# Side-chain variants of a nanobody against colicin

The starting design is a nanobody modelled against colicin, a protein from Pseudomonadota; the target sequence may represent just one domain. The nanobody's CDR3 loop runs along a target strand, while CDR1, CDR2 and part of the framework lie against a helical surface.

Target: MFLNRLPDWLVVCFRVALLGEIYQEIRAIAVGYDEKGRVLIRYYLERDPTDLDWESVEVVATNVDAASSEVGISRIDVECLYVSGPLRGLPSLSGFVYARREFN

Starting nanobody: EVQLVESGGGLVQPGRSLTLSCAASGFTFDFPRSGWYRQAPGKQRELVAAIAGSRLKYADSVKGRFTISRDNAKNSIYLQMNSLRPEDTALYYCARRDRYGHRATQVWGQGTQVTVSS

Predicted starting complex, target first:
Amino acid sequence: MFLNRLPDWLVVCFRVALLGEIYQEIRAIAVGYDEKGRVLIRYYLERDPTDLDWESVEVVATNVDAASSEVGISRIDVECLYVSGPLRGLPSLSGFVYARREFN
Amino acid sequence: EVQLVESGGGLVQPGRSLTLSCAASGFTFDFPRSGWYRQAPGKQRELVAAIAGSRLKYADSVKGRFTISRDNAKNSIYLQMNSLRPEDTALYYCARRDRYGHRATQVWGQGTQVTVSS
Repeated sequence: MFLNRLPDWLVVCFRVALLGEIYQEIRAIAVGYDEKGRVLIRYYLERDPTDLDWESVEVVATNVDAASSEVGISRIDVECLYVSGPLRGLPSLSGFVYARREFN
Repeated sequence: EVQLVESGGGLVQPGRSLTLSCAASGFTFDFPRSGWYRQAPGKQRELVAAIAGSRLKYADSVKGRFTISRDNAKNSIYLQMNSLRPEDTALYYCARRDRYGHRATQVWGQGTQVTVSS
């Protein structure tokens, strides 16, 4: 079960990991973190995932892993999901690290 | 299901080199991320090197000494380790992705031991 808050050190890792990696098709990025040090990175996309989206989330995962070498990440899993509804209703896992400005 | 086999570890003297190999079998997809990790006794596992798309990442402690590479035709990744030091002693294992649906999970090999001592 994911914690209901991201620890500050992990938030900082994502701030660095996401620099230069956000593009328009990403609606939001949610991150799960649990007691066992497992991280889940979830892209919410505005259209069906392509291989480029999978490459992008993997680059972010690699950036996070490299930034956190002395802290408790046991593994990082990734997800890419097409979603069509309002961001407000989407599961945030342990918290969002990015949300696109939306007009709906 | 993806299976990973590491090889190339061993006992070497400081300053020498080793090349680790990691061969994948089973279903694979476009290799967006693969990497080498290491764990010394009593320490947390740490990233050594990763390749994701066209991006490469190295731990600071190995920059300039280690090189990750990949051969998609052989479904393999490699770690060239030069100028080895005693602190590089660890179990080295590779990690790849196994993808189903909207999630890709990390898959690990069993590891190959690297020991650097006089």

Numbering is sequential along each chain and follows no antibody scheme. Binder residues H102, A104 and Q106 use their backbones to hydrogen-bond with target C80, V78 and D77, respectively. Binder R33, R55, R97 and R103 form salt bridges with target D65, E21, E58 and E79, in that order.

All structures here are computed, and each mutation's effect is inferred from a prediction rather than measured. Every mutation is in the binder, and each design is built from, and compared with, the best design so far.

## 1. A50→G

Is the A50→G design predicted to be a stronger binder than the start?

No, it is about equivalent, so A50 stays. This CDR2 alanine only grazes target T62, and glycine makes no lasting contact, although binder P32 picks up packing against target E55. The methyl group appears to contribute little.

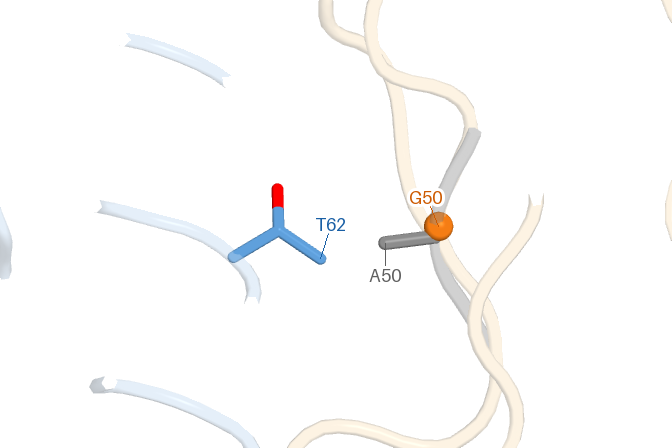
A50→G near target T62, with the old side chain in gray, the new residue in orange and the target in blue. Dashes in these pictures mark polar contacts in a single prediction; the text counts only contacts that most of the models share.

## 2. R103→W

After R103→W, is the binder expected to attach better?

No, it is expected to attach far less well. In CDR3, R103 rests against target L40 and E79 and forms a salt bridge with E79, despite the nearby positive charge of target R42. With tryptophan, the binder cannot be placed reliably. The bulky double ring may fit this patch poorly.

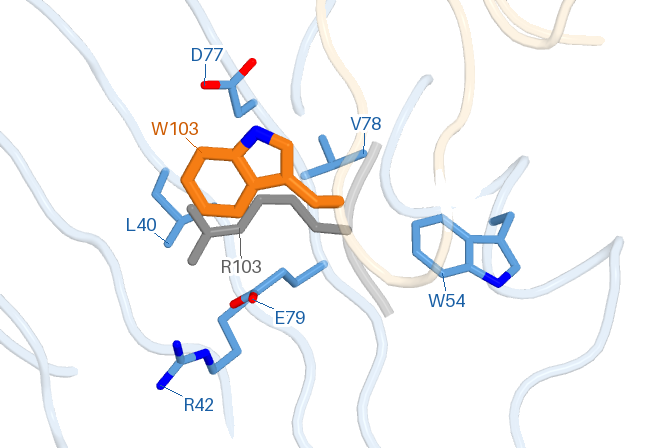
R103→W beside target L40, R42 and E79.

## 3. R99→L and A104→T

Is the design with R99→L and A104→T predicted to be worse at binding?

Yes, far worse. Both original CDR3 residues lie against target W54, and A104 also shares a backbone hydrogen bond with target V78. The double mutant has no dependable pose, and this comparison alone cannot divide the blame.

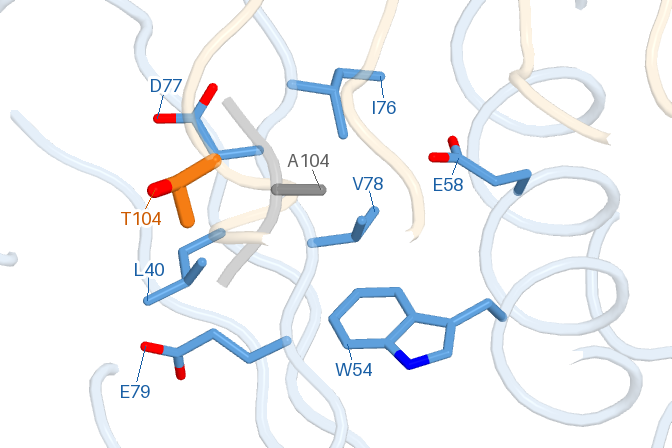
A104→T overlaid on the earlier pose, near target W54 and V78.

## 4. R99→L

With R99→L alone, does the modelled nanobody bind more tightly?

No, predicted binding is much weaker. The arginine's packing against target W54 gives way to an uncertain pose, so this mutation is damaging even without A104→T. Arginine's long reach and flat, charged tip may suit a tryptophan in acidic surroundings better than a short, branched hydrocarbon does.

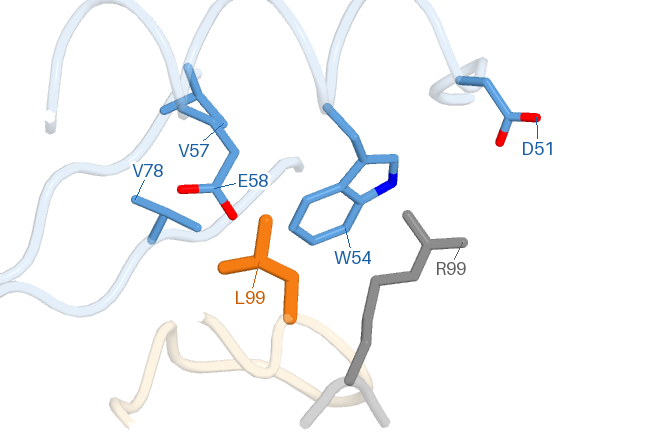
R99→L overlaid on the earlier pose, near target D51, W54 and E58.

## 5. H102→P

Would H102→P make predicted binding worse or better?

Worse. H102 in CDR3 leans on target L81 and pairs its backbone with target C80, whereas the proline design has no clear placement. Proline removes the imidazole ring, lacks a backbone NH and restricts the loop's shape, any of which could disturb this pairing.

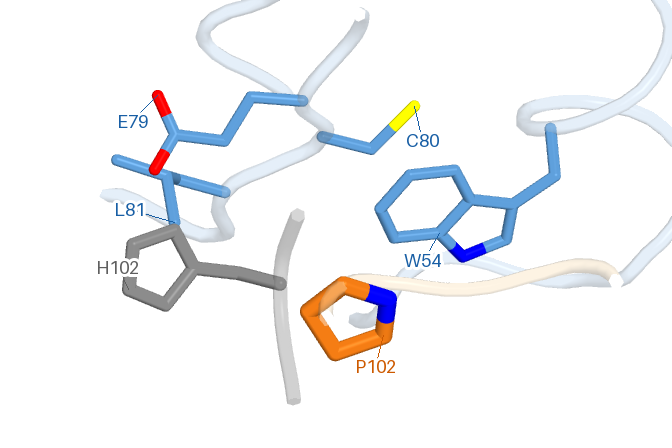
H102→P beside target E79, C80 and L81.

## 6. R97→I

Is the R97→I design computed to be a stronger binder than the best design so far?

No, it is far weaker. R97 in CDR3 links both parts of the site, forming a salt bridge with target E58 on the helix and a hydrogen bond to the backbone of target I76 on the strand. Isoleucine's side chain can do neither, which may be why no convincing pose emerges.

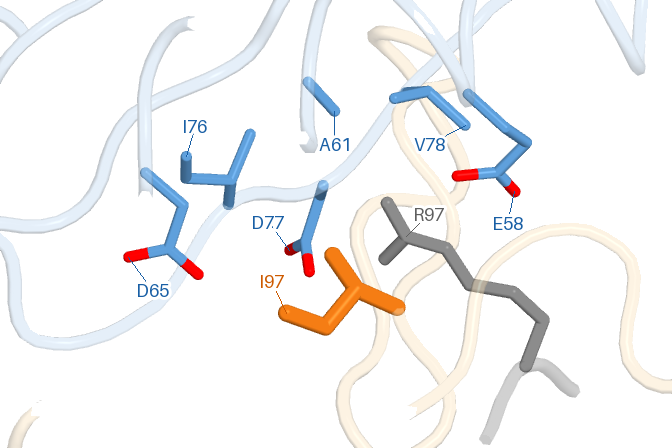
R97→I overlaid on the earlier pose, near target E58 and I76.

## 7. A52→N and R97→I

After A52→N and R97→I, is the binder expected to attach better?

No, predicted attachment is much poorer. A52 in CDR2 sits against target E58 and V59, but the mutant's position is too uncertain to assign new contacts. Asparagine does not rescue R97→I, and its own effect remains unknown.

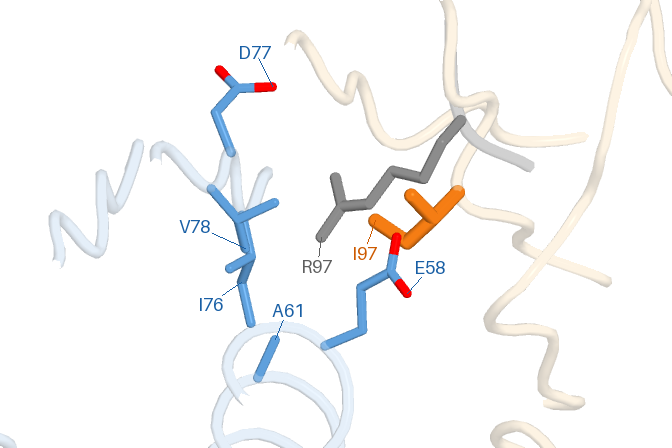
R97→I near target E58, I76 and V78.

## 8. A52→V

Is the A52→V design predicted to be worse at binding?

No, it is better, and it replaces the start as the best design so far. Valine keeps alanine's contacts with target E58 and V59 and also reaches target T62. A modestly larger nonpolar side chain probably fills the space against the helix more completely.

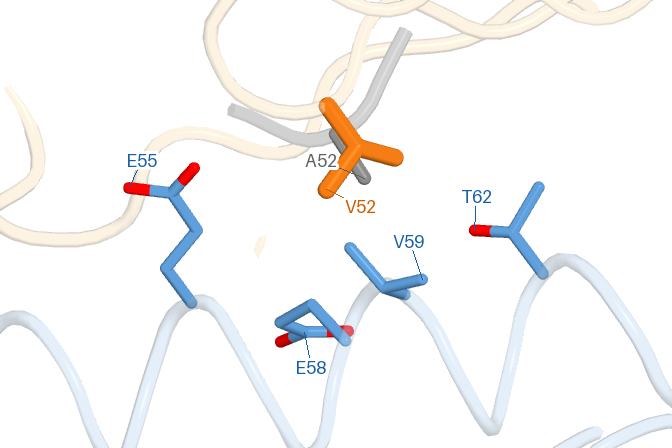
A52→V beside target E58, V59 and T62.

## 9. R55→E and R99→I

With R55→E and R99→I, does the modelled nanobody bind more tightly?

No, predicted binding is far weaker. R55 in CDR2 forms a salt bridge with target E21 and touches target V59, while binder R99 meets target W54. The mutant lacks a reliable pose. Repulsion from target E21 is plausible, as is the problem seen with leucine at binder position 99, but the two effects are not separated.

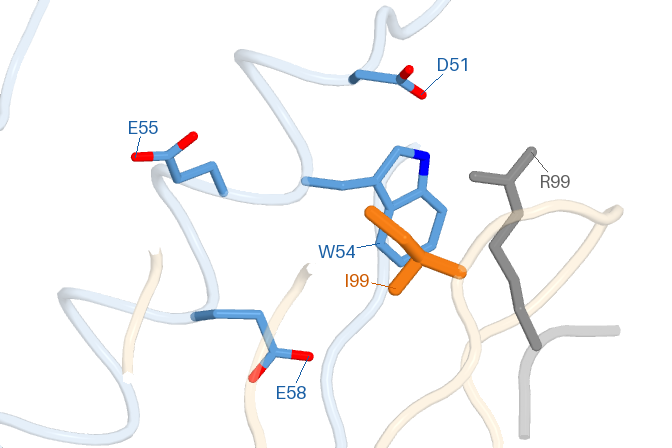
R99→I overlaid on the earlier pose, near target W54 and E58.

## 10. R103→E

Would R103→E make computed binding worse or better?

Much worse. The binder loses the arginine that pairs with target E79 and can no longer be positioned with confidence. Although glutamate might seem a partner for target R42, repulsion from target E79 and poorer packing against target L40 may outweigh that attraction.

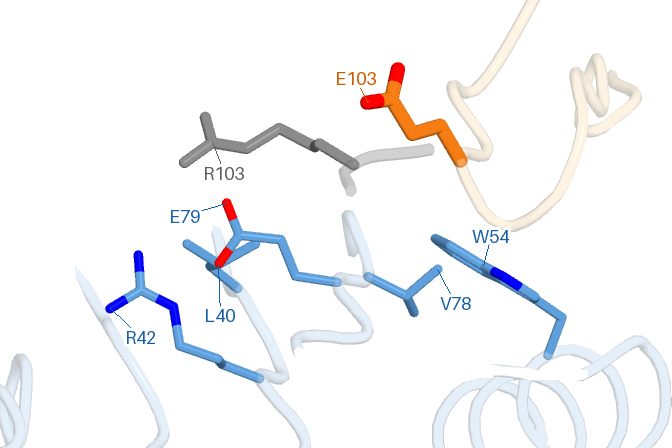
R103→E overlaid on the earlier pose, near target L40, R42 and E79.

## 11. A104→I and Q106→D

Do A104→I and Q106→D give a stronger predicted binder?

No, a weaker one. These CDR3 positions lose their backbone hydrogen bonds to target V78 and D77. Isoleucine only brushes target R75, and aspartate finds no steady partner. The binder shifts, separating its H102 from target C80 and L81 and costing its R33 the packing against target E58. Added bulk, a negative charge near target D77, or both may disrupt the strand pairing.

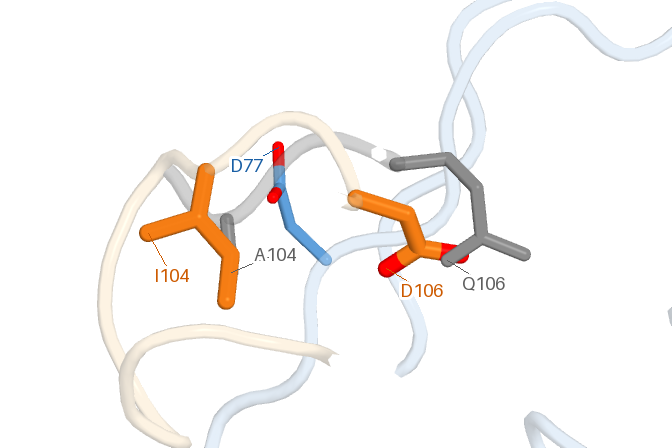
A104→I and Q106→D near target D77, with the old binder overlaid on the new pose.

## 12. R99→Y and H102→G

After R99→Y and H102→G, is the binder expected to attach better?

No, it is expected to attach less well. Tyrosine preserves packing against target W54 and adds a hydrogen bond to target E58. Glycine, however, only skims the surface where histidine packs against target E79 and L81 and hydrogen-bonds to target E79 and C80. That makes H102→G the likelier cause, though neither mutation is tested alone.

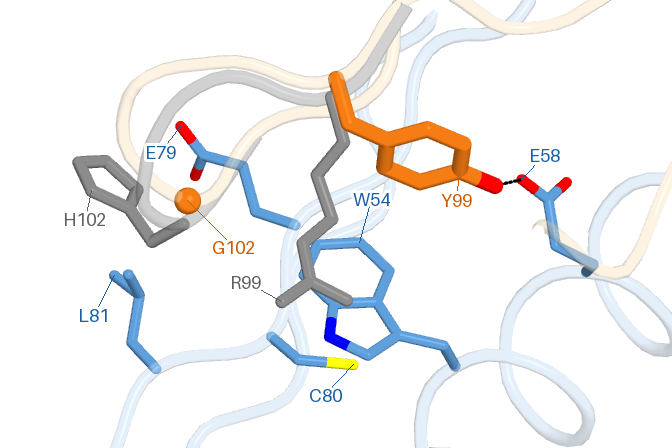
R99→Y and H102→G beside target W54, E58, E79, C80 and L81.

## 13. R33→Y

Is the R33→Y design predicted to be worse at binding?

No, it is better, and Y33 is carried forward with V52. In CDR1, tyrosine stays against target E58 but gives up arginine's salt bridges to target E58 and D65 and its hydrogen bond to target T62. Elsewhere, binder Q106 gains a hydrogen bond to the backbone of target I76. The ring may fit the helix better, but the contacts do not fully explain the gain.

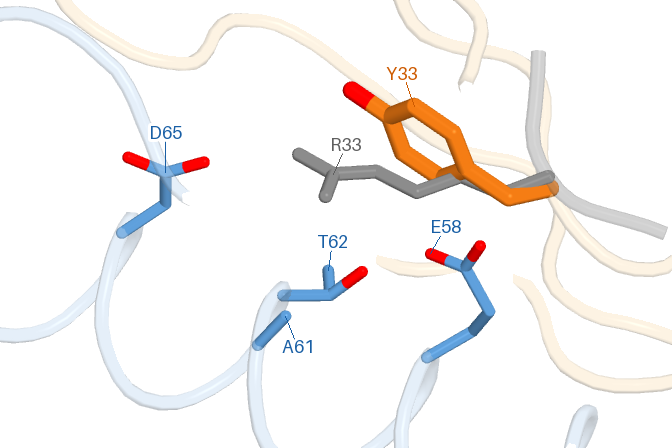
R33→Y beside target E58, T62 and D65.

## 14. H102→N

With H102→N, does the modelled nanobody bind more tightly?

No, predicted binding is weaker. Packing against target E79 and L81 and the backbone bond to target C80 give way to glancing contacts with target R75, D77 and V78. Asparagine has a backbone NH available, so histidine's ring itself probably helps hold the loop in place.

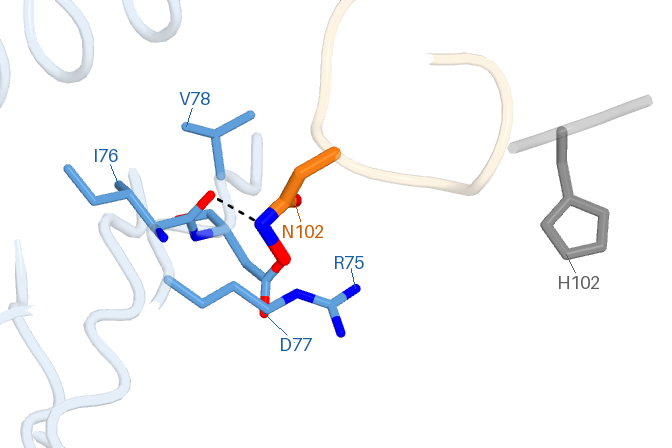
H102→N near target R75, D77 and V78, with the old binder overlaid on the new pose.

## 15. F31→S and R103→F

Would F31→S with R103→F make predicted binding worse or better?

Better, and both mutations join the best design so far. In CDR1, F31 has no lasting contact, and serine just grazes target E58. F103 loses the salt bridge but lies against target L40, D77 and E79, while binder T105 switches from packing against target D77 to hydrogen-bonding with it.

Phenylalanine removes a positive charge near target R42 and may fit where the larger tryptophan does not. Still, the gain belongs to the pair, since neither mutation is isolated.

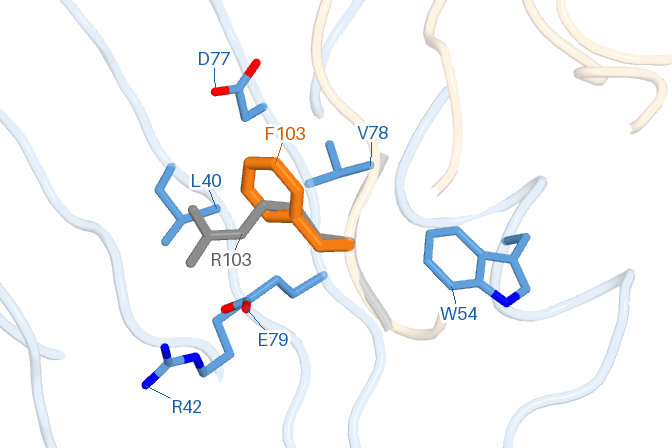
R103→F beside target L40, R42, D77 and E79.

## 16. Y33→H

Is the Y33→H design computed to be a stronger binder than the best design so far?

No, it is weaker. Both rings rest against target E58, but with histidine, binder P32 loses its packing against target E55. The larger tyrosine may support CDR1's position on the helix more effectively.

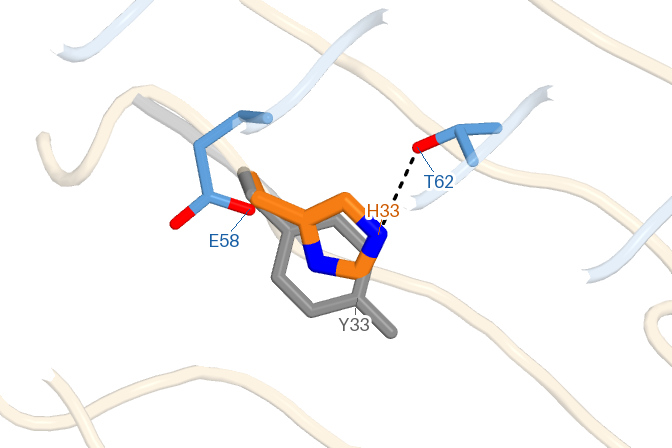
Y33→H beside target E58 and T62.

## 17. V52→K

After V52→K, is the binder expected to attach better?

No, predicted attachment is far poorer. Valine nestles against target E55, E58 and V59, whereas lysine hardly meets the glutamates. Binder R55 also loses its contacts with target E21 and V59, and binder P32 its contact with target E55. Despite its complementary charge, lysine seems too long for this space.

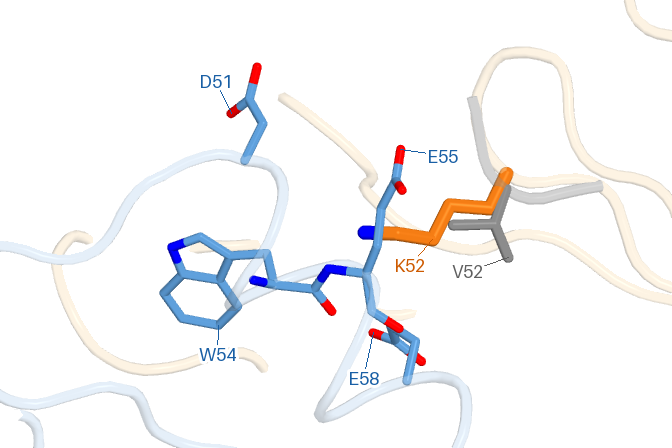
V52→K near target E55 and E58, with the old binder overlaid on the new pose.

## 18. V52→K and Q106→W

Is the design with V52→K and Q106→W predicted to be worse at binding?

Yes, far worse. Besides losing valine's packing, it replaces a glutamine that touches target R75 and hydrogen-bonds to target I76 and D77. No trustworthy pose results. Because V52→K is very damaging alone, this shows only that tryptophan fails to compensate.

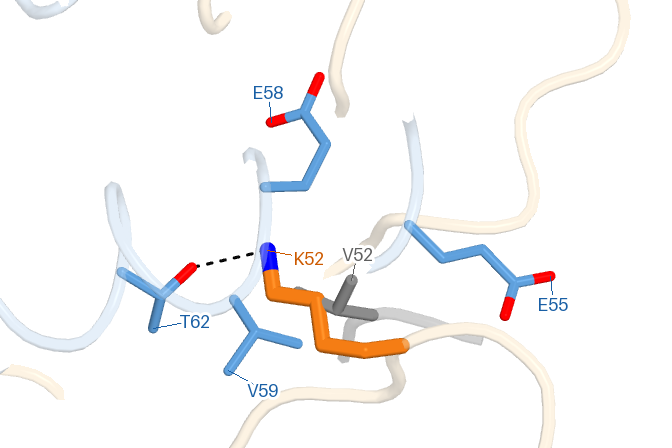
V52→K near target E55, E58, V59 and T62.

## 19. S54→N

With S54→N, does the modelled nanobody bind more tightly?

No, predicted binding is essentially unchanged, so S54 stays. At this CDR2 position, serine and asparagine both make only faint contact with target E55, suggesting a peripheral site that accepts either small polar residue.

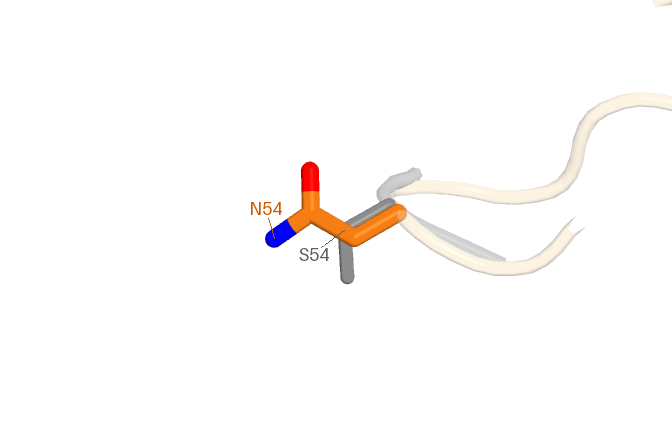
S54→N, with no target residue close enough to be drawn.

## What this target wants from a binder

The best design overall is design 15, carrying F31→S, R33→Y, A52→V and R103→F. It has a confidently modelled interface and is predicted to bind far better than the start.

Final nanobody: EVQLVESGGGLVQPGRSLTLSCAASGFTFDSPYSGWYRQAPGKQRELVAAIVGSRLKYADSVKGRFTISRDNAKNSIYLQMNSLRPEDTALYYCARRDRYGHFATQVWGQGTQVTVSS

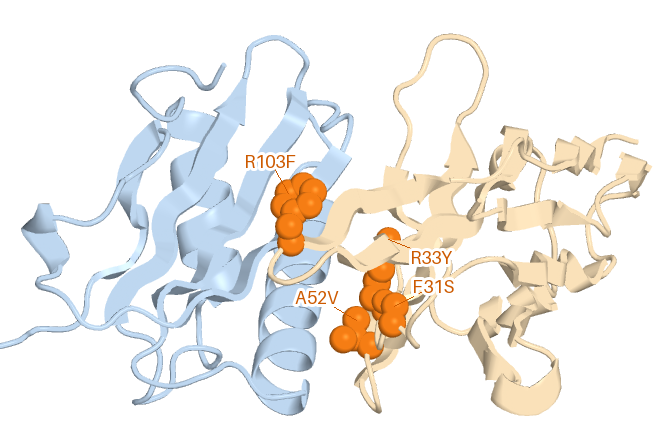
The whole final complex, with the target in pale blue, the binder in pale orange and side chains that differ from the start as orange spheres.

Along the target strand, the predictions favor a CDR3 that keeps the backbone hydrogen bonds of binder H102, A104 and Q106, with histidine's ring against target L81. They favor arginine at binder position 97, linking target E58 and I76, and at 99, against target W54. Binder F103 suits the patch around target L40, at least when paired with binder S31.

On the helical surface, they favor a compact nonpolar valine at binder position 52 and tyrosine at 33. The best design also retains binder R55 opposite target E21 and a hydrogen bond from framework Y37 to target D65. Binder positions 50 and 54 tolerate the small changes tried.

The predictions argue against branched hydrocarbons at binder positions 97 and 99, proline or asparagine at 102, tryptophan or glutamate at 103, histidine in place of Y33, and lysine at 52. Although the site is acidic, positive charge appears useful only where the side chain also fits.